# Side-chain changes in a nanobody directed at a death-on-curing family toxin

A binder at this site had to meet two kinds of chemistry at once: helices bearing largely nonpolar side chains, and an adjoining loop with polar groups and backbone available for hydrogen bonding. The target was a type II toxin-antitoxin system death-on-curing family toxin from unclassified Candidatus Dependentiae, possibly a single domain of it. The binder was a 125-residue nanobody. All structures and binding effects described here were predicted, not measured.

Target sequence: MTKSIKFLQAKEILEIHKNIIETYGGALGIRSNHLFLSAIAQPEFKIQNKYVHKNIYLMTAAYLFHLIKNHPFVDGNKRTSVASALLFLTINKTKINITEKQLTELSLKTATTKITKEKIAAILKK

Starting nanobody: QVQLVESGGGSVQAGGSLRLSCAASGKSLFMRPVGWFRQAPGKEREGVAALFSLLGLTYYADSVKGRFTVSLDNAKNTVYLQMNSLKPEDTALYYCAASKRVGGVTLRPEDYDYWGQGTQVTVSA

Predicted starting complex, target first:
Amino acid sequence: MTKSIKFLQAKEILEIHKNIIETYGGALGIRSNHLFLSAIAQPEFKIQNKYVHKNIYLMTAAYLFHLIKNHPFVDGNKRTSVASALLFLTINKTKINITEKQLTELSLKTATTKITKEKIAAILKK
Amino acid sequence: QVQLVESGGGSVQAGGSLRLSCAASGKSLFMRPVGWFRQAPGKEREGVAALFSLLGLTYYADSVKGRFTVSLDNAKNTVYLQMNSLKPEDTALYYCAASKRVGGVTLRPEDYDYWGQGTQVTVSA
């Protein structure tokens, strides 16, 4: 990658969560702050100054995966995770062709199965 | 499928205001890019304003910044374009559009898949 990657700030994800609860209902709020912060730290995590998630699709998969698995919100975890993944792609000007239905199905699979971040990334890329 | 119906167009004198509405049926506008476009006679269709409410993103053409505001009433599945300080050059057929993809927000007409019939806005000097 020749351009620096823009990662999501906690405040951006919290605003998305608020919008989702206002739209779909449910209880607003964070169930676990540390699970939230842990999840959003994963996409930018480095070992020896190299990203563990080696491309933008894998970083996007990390947002989706860790927000869903950590379940940090009272309600709206899948929808917030999907929207966070989309925002990350959008601010990094990365186009995807996946439909909202396909992304919803992917989020459910992520929540209910042992799908890997590599598999998620492959689905997002194609 | 998404069906889009614009309303609120009309005639107004320069300096006036209009609010356009675009009611959608079928699919939610909250979860997809929505845009307002306009086409004057003999000109290309151009993007005016765009919104992706799920992500909190809005964009405006330079020619309308500070005068126009795009918004969504999610309960009514209706997007609005508030047009203030109207000028004769704002005269055009205004279209509402939505994308079937969940990609980024643009003012490019080719990135949108569903289109309304248009509503005429005429601004007299």

Residues are numbered sequentially along each chain, not by an antibody convention. Each design was made from the current lead and compared with it. Changes were always to the binder, whose three binding loops are CDR1, CDR2 and CDR3.

## The helical face

Design 1 had valine in place of Leu54 in CDR2, a change that seemed to help predicted binding. Like leucine, valine packed on target Ile20 and Ala83, and a backbone hydrogen bond to target Asn19 appeared. Binder Phe30 gained contact with target Ile20 and binder Val102 with target Ile96, while binder Met31 left target Tyr24. The benefit may have come from this resettling of the loops. The design became the current lead.

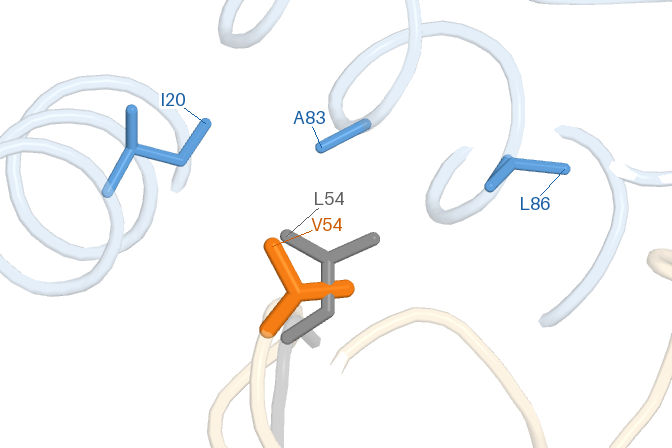
Valine in place of binder Leu54 near target Ile20, Ala83 and Leu86, with the old side chain gray, the new one orange and target residues blue. The close-ups each come from a single predicted structure, whose polar contacts are dashed; only those that persist from model to model count as bonds in the text.

Design 2 combined phenylalanine in place of Leu55 in CDR2 with phenylalanine in place of Arg108 and glutamate in place of Asp111 in CDR3. It was predicted to bind less tightly than the current lead. Binder Phe55 kept leucine's contacts with target Ala83, Leu86 and Leu87 and reached Ile16, but binder Val54 lost target Ala83 and binder Leu57 lost target Leu87. The ring may have displaced its neighbors, although no change was isolated. Binder Glu111 preserved the salt bridge to target Lys95, and binder Phe108 made no stable contact.

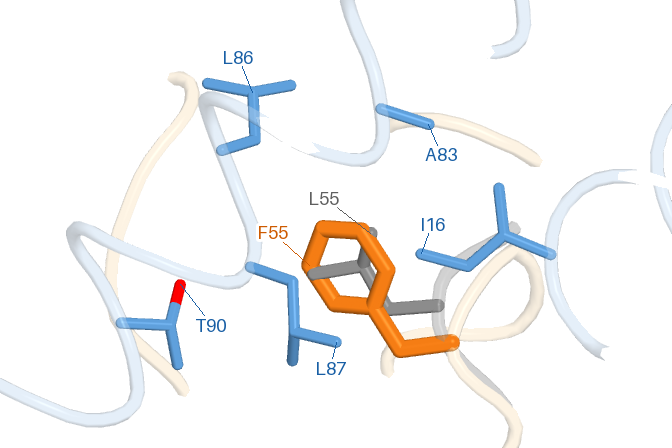
Phenylalanine in place of binder Leu55, with target Ile16, Ala83, Leu86, Leu87 and Thr90.

Design 3 carried leucine in place of Phe30 in CDR1, threonine in place of Ser53 in CDR2 and serine in place of Val102 in CDR3, and was likely a far poorer binder than the current lead. The complex could not be modelled with confidence, so new contacts could not be assigned. In the lead, binder Phe30 had rested on target Asn19, Ile20, Thr23 and Tyr24, and binder Val102 on target Leu86, Ile96, Thr99 and Glu100. Binder Ser53 had only grazed target Asn19.

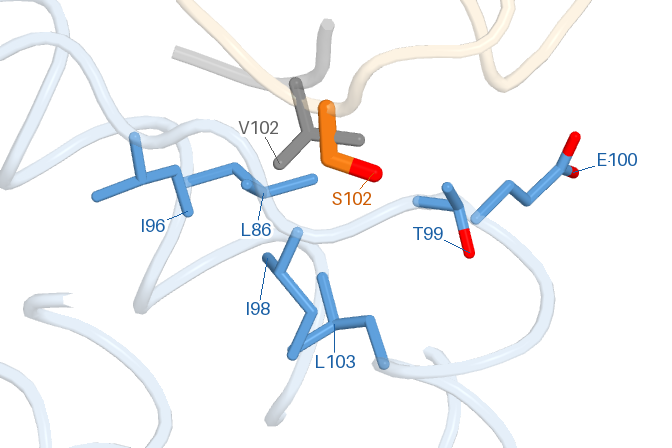
Serine in place of binder Val102, with target Leu86, Ile96, Ile98, Thr99, Glu100 and Leu103.

In design 4, leucine in place of Phe30 alone seemed to leave predicted binding about unchanged. Leucine kept target Thr23 and Tyr24 but not Asn19 or Ile20, and binder Val54 lost its hydrogen bond to target Asn19. Possibly offsetting this, binder Met31 returned to target Tyr24, and binder Lys100 and Val102 paired backbones with target Glu100 and Ile98, respectively. An aromatic ring thus appeared dispensable here, and this change alone did not explain design 3. The lead retained Phe30.

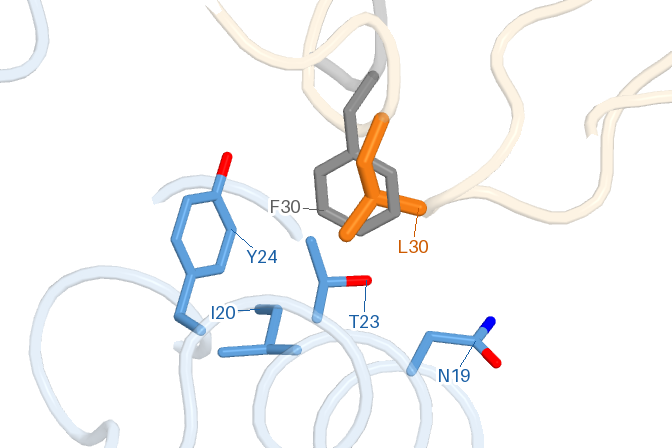
Leucine in place of binder Phe30, with target Asn19, Ile20, Thr23 and Tyr24.

## CDR3 and the target loop

Design 5 placed leucine in place of Arg101, phenylalanine in place of Gly103 and valine in place of Gly104, all in CDR3. Its complex was predicted to be much weaker than that of the current lead. The new side chains packed on target Asn97, Lys95 and Lys93, respectively, where the glycines had made only glancing contacts and the arginine had lain near the like charge of target Lys95. These nonpolar groups thus met polar partners, and losing the glycines may also have restricted the loop's shape.

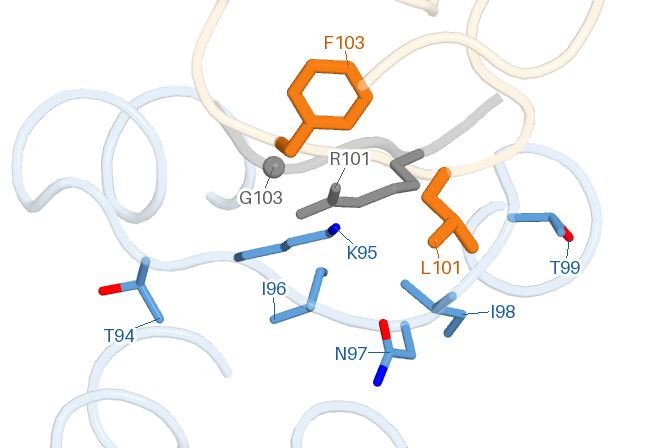
Leucine in place of binder Arg101 and phenylalanine in place of Gly103, beside target Thr94 through Thr99.

Design 6, with leucine in place of Phe30, aspartate in place of Ser53 and tyrosine in place of Val102, was likely a much poorer binder than the current lead. Binder Tyr102 exchanged target Ile96 for Ile98 and Leu103 and paired with the Ile98 backbone. Binder Asp53, like serine, scarcely reached target Asn19. The contacts did not explain the decline. Because Leu30 alone had been tolerated, suspicion fell on the other changes, without distinguishing them.

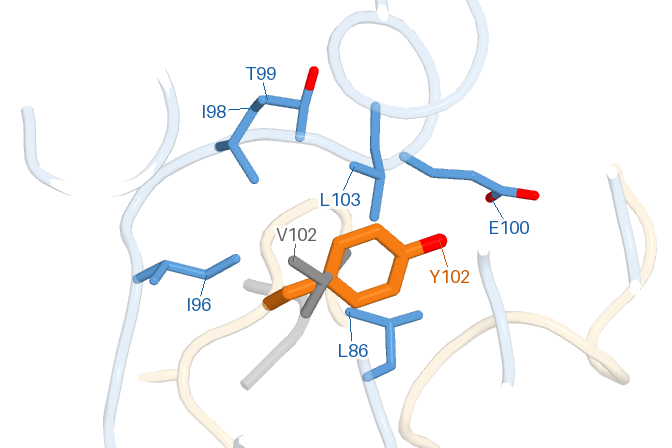
Tyrosine in place of binder Val102, with target Leu86, Ile96, Ile98, Glu100 and Leu103.

## The surfaces around target Thr90 and Glu100

Design 7 had isoleucine in place of Leu55, phenylalanine in place of Val105 in CDR3 and glycine in place of Arg108. Together these changes seemed to improve predicted binding. Binder Ile55 kept target Ala83, Leu86 and Leu87 and added Thr90, which binder Phe105 also covered after valine had only brushed it. Glycine removed a positive charge near target Lys95. Backbone hydrogen bonds formed from binder Ser53 to target Asn19 and from binder Val102 to target Ile98, although some packing on target Ile20 and Ala83 was lost.

Better coverage of the threonine and reduced repulsion were both plausible contributors, but design 2 had also removed that charge without a net benefit. All three changes were carried into the new lead.

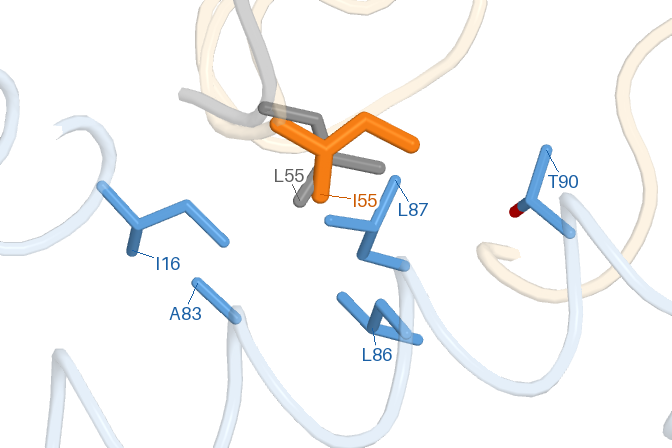
Isoleucine in place of binder Leu55, with target Ile16, Ala83, Leu86, Leu87 and Thr90.

Design 8, with threonine in place of Met31 in CDR1, was predicted to bind more tightly than the current lead. Methionine had merely packed against target Glu100, whereas threonine both packed and hydrogen-bonded to it. A hydroxyl suits a carboxylate, and this probably outweighed the loss of the hydrogen bond between binder Val54 and target Asn19. This design became the current lead.

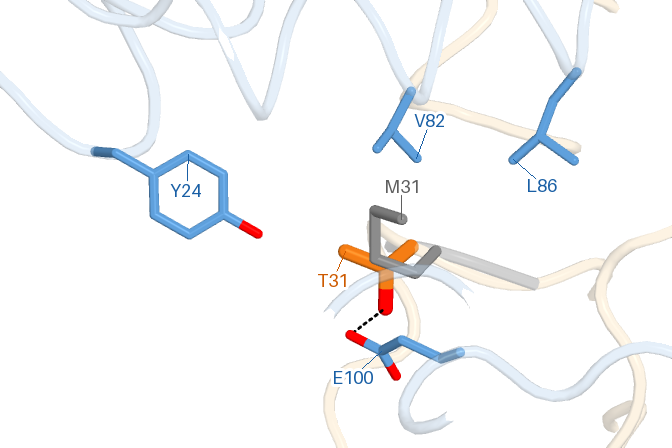
Threonine in place of binder Met31, with target Tyr24, Val82, Leu86 and Glu100.

In design 9, tryptophan in place of Val102 gave what was likely a far poorer binder than the current lead. Valine had packed on target Leu86, Ile98 and Glu100 and paired with the Ile98 backbone. Tryptophan reached target Leu103, but its packing and backbone pairing shifted from target Ile98 to Ile96. Binder Ser53 lost its bond to target Asn19, and binder Lys100 left target Thr99. The large ring apparently pushed CDR3 out of register.

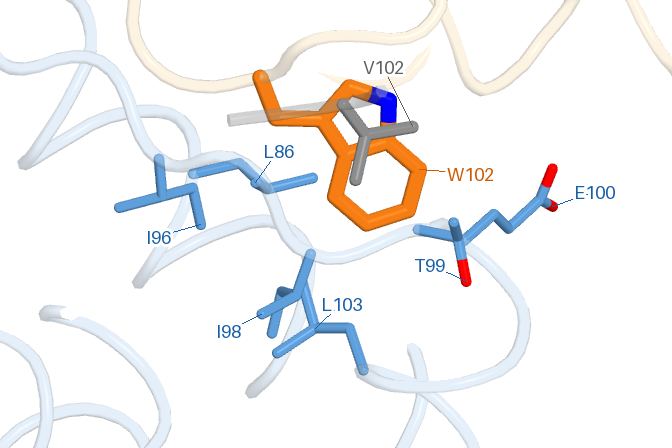
Tryptophan in place of binder Val102, with target Leu86, Ile96, Ile98, Glu100 and Leu103.

## The helices and the loop backbone

Design 10 had tyrosine in place of Val54, which seemed to make little difference to predicted binding. Valine had touched only target Ile20, while tyrosine also packed on target Val82, Ala83 and Leu86 and hydrogen-bonded to the backbone of target Arg79. The position evidently had room for a ring, though it was unclear why the added contacts brought no gain. Valine was retained.

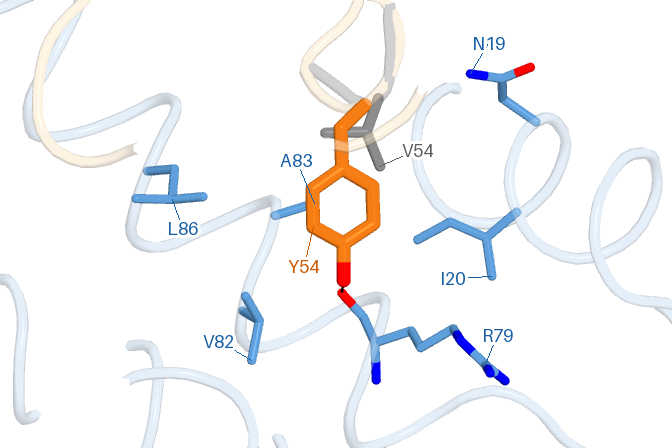
Tyrosine in place of binder Val54, with target Ile20, Arg79, Val82, Ala83 and Leu86.

Design 11 combined histidine in place of Arg101, threonine in place of Val102 and asparagine in place of Phe105. It was expected to bind far less tightly than the current lead. Histidine lost arginine's hydrogen bond to target Asn97 and its packing on Asn97 and Ile98. Threonine shifted to target Ile96, whose backbone no longer paired with binder Gly103, and asparagine gave up target Thr90. Binder Phe52 gained contact with target Leu86, but much of the hold of CDR3 was gone, with no single change identifiable as the cause.

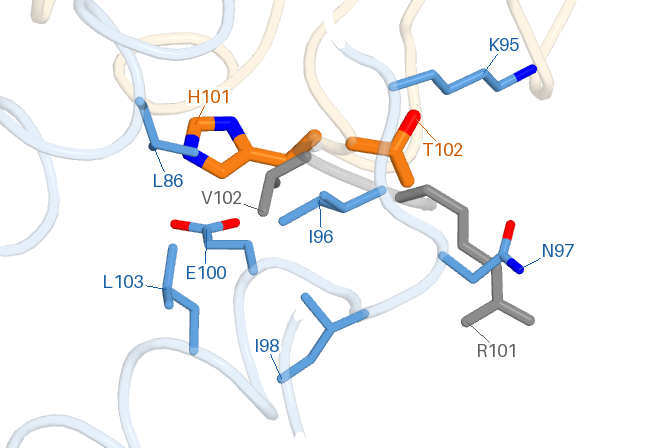
Threonine in place of binder Val102 and histidine in place of Arg101, with target Leu86, Ile96, Asn97, Ile98 and Glu100.

Design 12, with arginine in place of Gly103, was likely a much weaker binder than the current lead. Glycine had paired with the backbone of target Ile96, whereas arginine only skimmed target Ile96 and Asn97. Binder Val102 slipped from packing on target Ile98 to Ile96, and the contacts of binder Ser53 and Lys100 were lost. A side chain here probably obstructed the close approach of the two backbones.

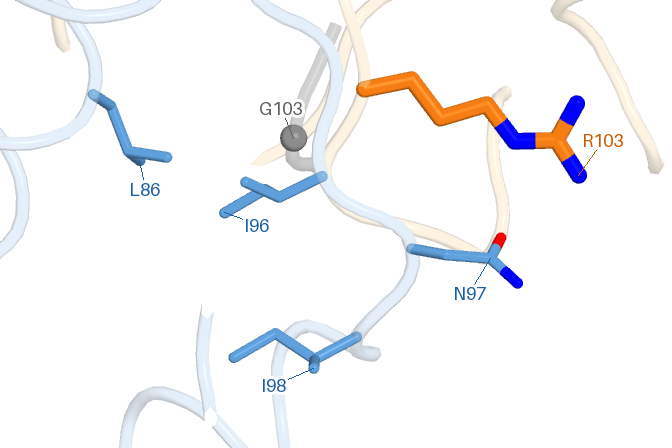
Arginine in place of binder Gly103, with target Leu86, Ile96, Asn97 and Ile98.

In design 13, histidine in place of Phe30 seemed to hurt predicted binding. Histidine still packed on target Thr23 and Tyr24 and added hydrogen bonds to both and to target Asn19. Those bonds may not have repaid the cost of stripping water from a polar ring. With leucine tolerated earlier, the position appeared to prefer a nonpolar side chain.

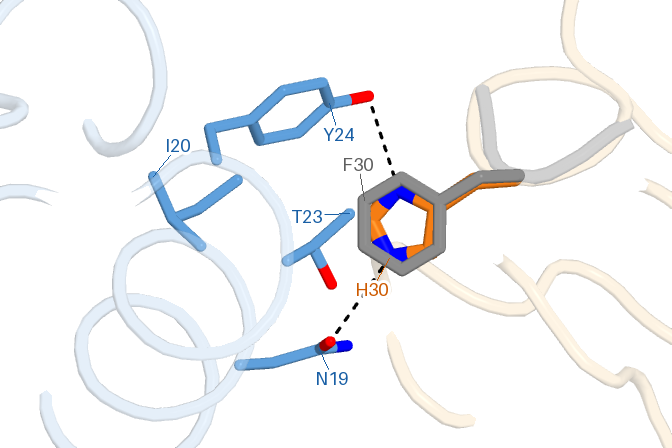
Histidine in place of binder Phe30, with target Asn19, Ile20, Thr23 and Tyr24.

Design 14, bearing tryptophan in place of Gly103, formed a complex predicted to be far weaker than that of the current lead. Tryptophan packed on target Lys95 and Ile96 and hydrogen-bonded to the Ile96 backbone, but glycine's backbone-to-backbone pairing was gone. Binder Arg101 lost its packing on target Asn97, and binder Ser53 and Lys100 again lost their contacts. Side-chain contacts apparently could not replace the original backbone fit.

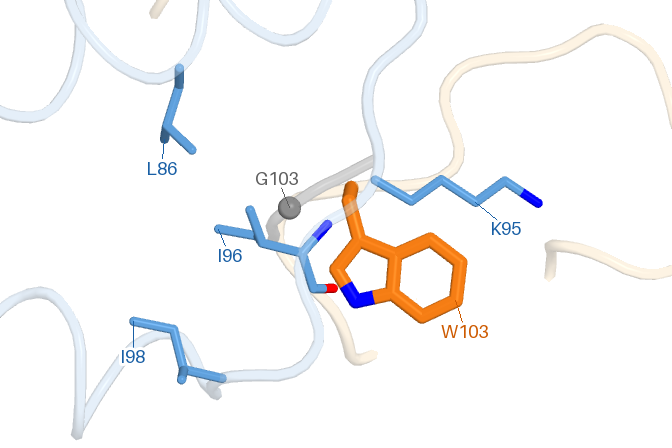
Tryptophan in place of binder Gly103, with target Leu86, Lys95, Ile96 and Ile98.

Design 15 had leucine in place of Gly103 and was likely a far poorer binder than the current lead. Leucine made only marginal contact with target Lys95, Ile96 and Asn97, and the backbone pairing disappeared, as did the contacts of binder Ser53 and Lys100. Charged, aromatic and aliphatic replacements had now fared alike, suggesting that the position depended on glycine's small size or backbone freedom.

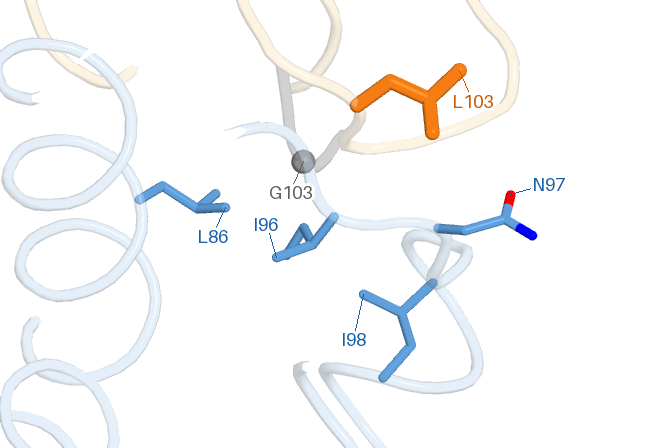
Leucine in place of binder Gly103, with target Leu86, Ile96, Asn97 and Ile98.

In design 16, threonine in place of Val102 alone seemed to weaken predicted binding greatly. Threonine kept target Leu86 and Glu100 and hydrogen-bonded to the backbone of target Ile98, but lost valine's packing and backbone pairing with that residue. Binder Gly103 came unpaired from target Ile96, and the Ser53 and Lys100 contacts of the binder were lost. Since threonine nearly matches valine in shape, the likely problem was a hydroxyl in a nonpolar recess. Polarity may also have mattered in designs 3 and 11, and bulk in designs 6 and 9.

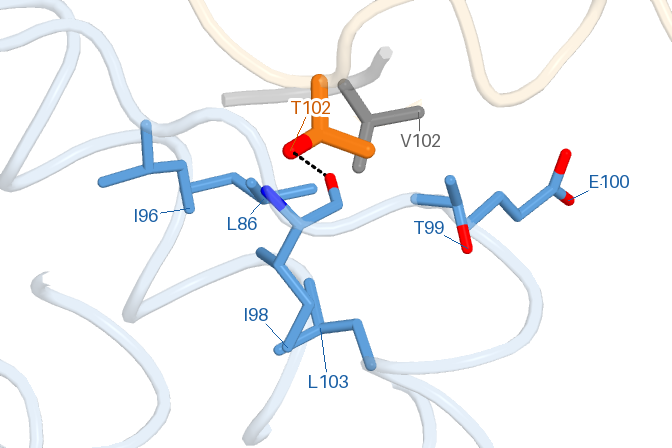
Threonine in place of binder Val102, with target Leu86, Ile96, Ile98, Glu100 and Leu103.

## The CDR2 edge

Design 17, with asparagine in place of Tyr59, was predicted to bind less tightly than the current lead. Tyrosine had only grazed target Thr90, asparagine made no lasting contact, and binder Lys100 left target Thr99. These small differences did not clearly explain the result, although the ring may have supported nearby binder residues.

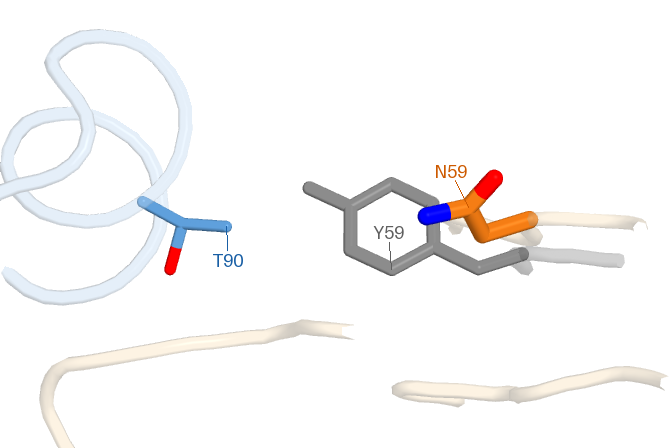
Asparagine in place of binder Tyr59, with target Thr90.

## The resulting interface

The best design was design 8, which carried Thr31, Val54, Ile55, Phe105 and Gly108. It was predicted to bind far better than the starting nanobody, and its interface was modelled with confidence.

Final nanobody: QVQLVESGGGSVQAGGSLRLSCAASGKSLFTRPVGWFRQAPGKEREGVAALFSVIGLTYYADSVKGRFTVSLDNAKNTVYLQMNSLKPEDTALYYCAASKRVGGFTLGPEDYDYWGQGTQVTVSA

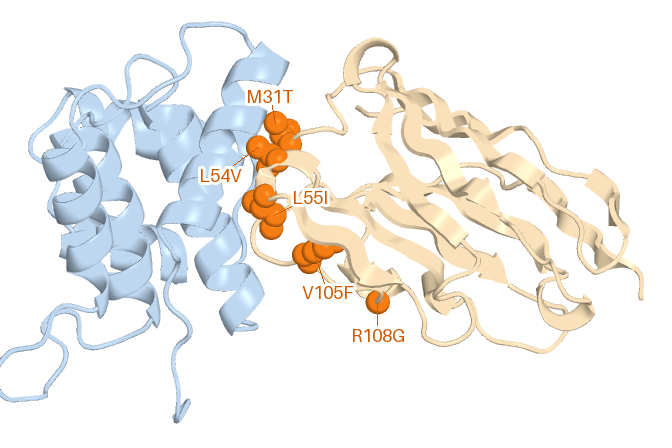
The whole final complex, with the target pale blue, the binder pale orange and side chains that differ from the start as orange spheres.

Along the target loop, the predictions favored close backbone pairing, with binder Val102 against target Ile98 and binder Gly103 against target Ile96. Position 102 called for a compact nonpolar side chain and position 103 for glycine. Binder Arg101 supported this segment by hydrogen-bonding to target Asn97.

On the helices, they favored nonpolar cover: phenylalanine or leucine at binder position 30 over target Thr23 and Tyr24, and valine or tyrosine at 54 against target Ile20. Binder Ile55 and Leu57 covered the patch around target Leu87, and binder Phe105 covered target Thr90, though Ile55 and Phe105 were never tested separately. The target's charges were best met by binder Thr31 and Arg32 at Glu100, and by binder Asp111 at Lys95, possibly helped by the absence of a positive charge at binder position 108.

The changes to avoid, by these predictions, were a side chain at binder position 103, bulk or polarity at 102, histidine at 30 and asparagine at 59. Added contacts did not compensate when the backbone pairing of CDR3 was disturbed.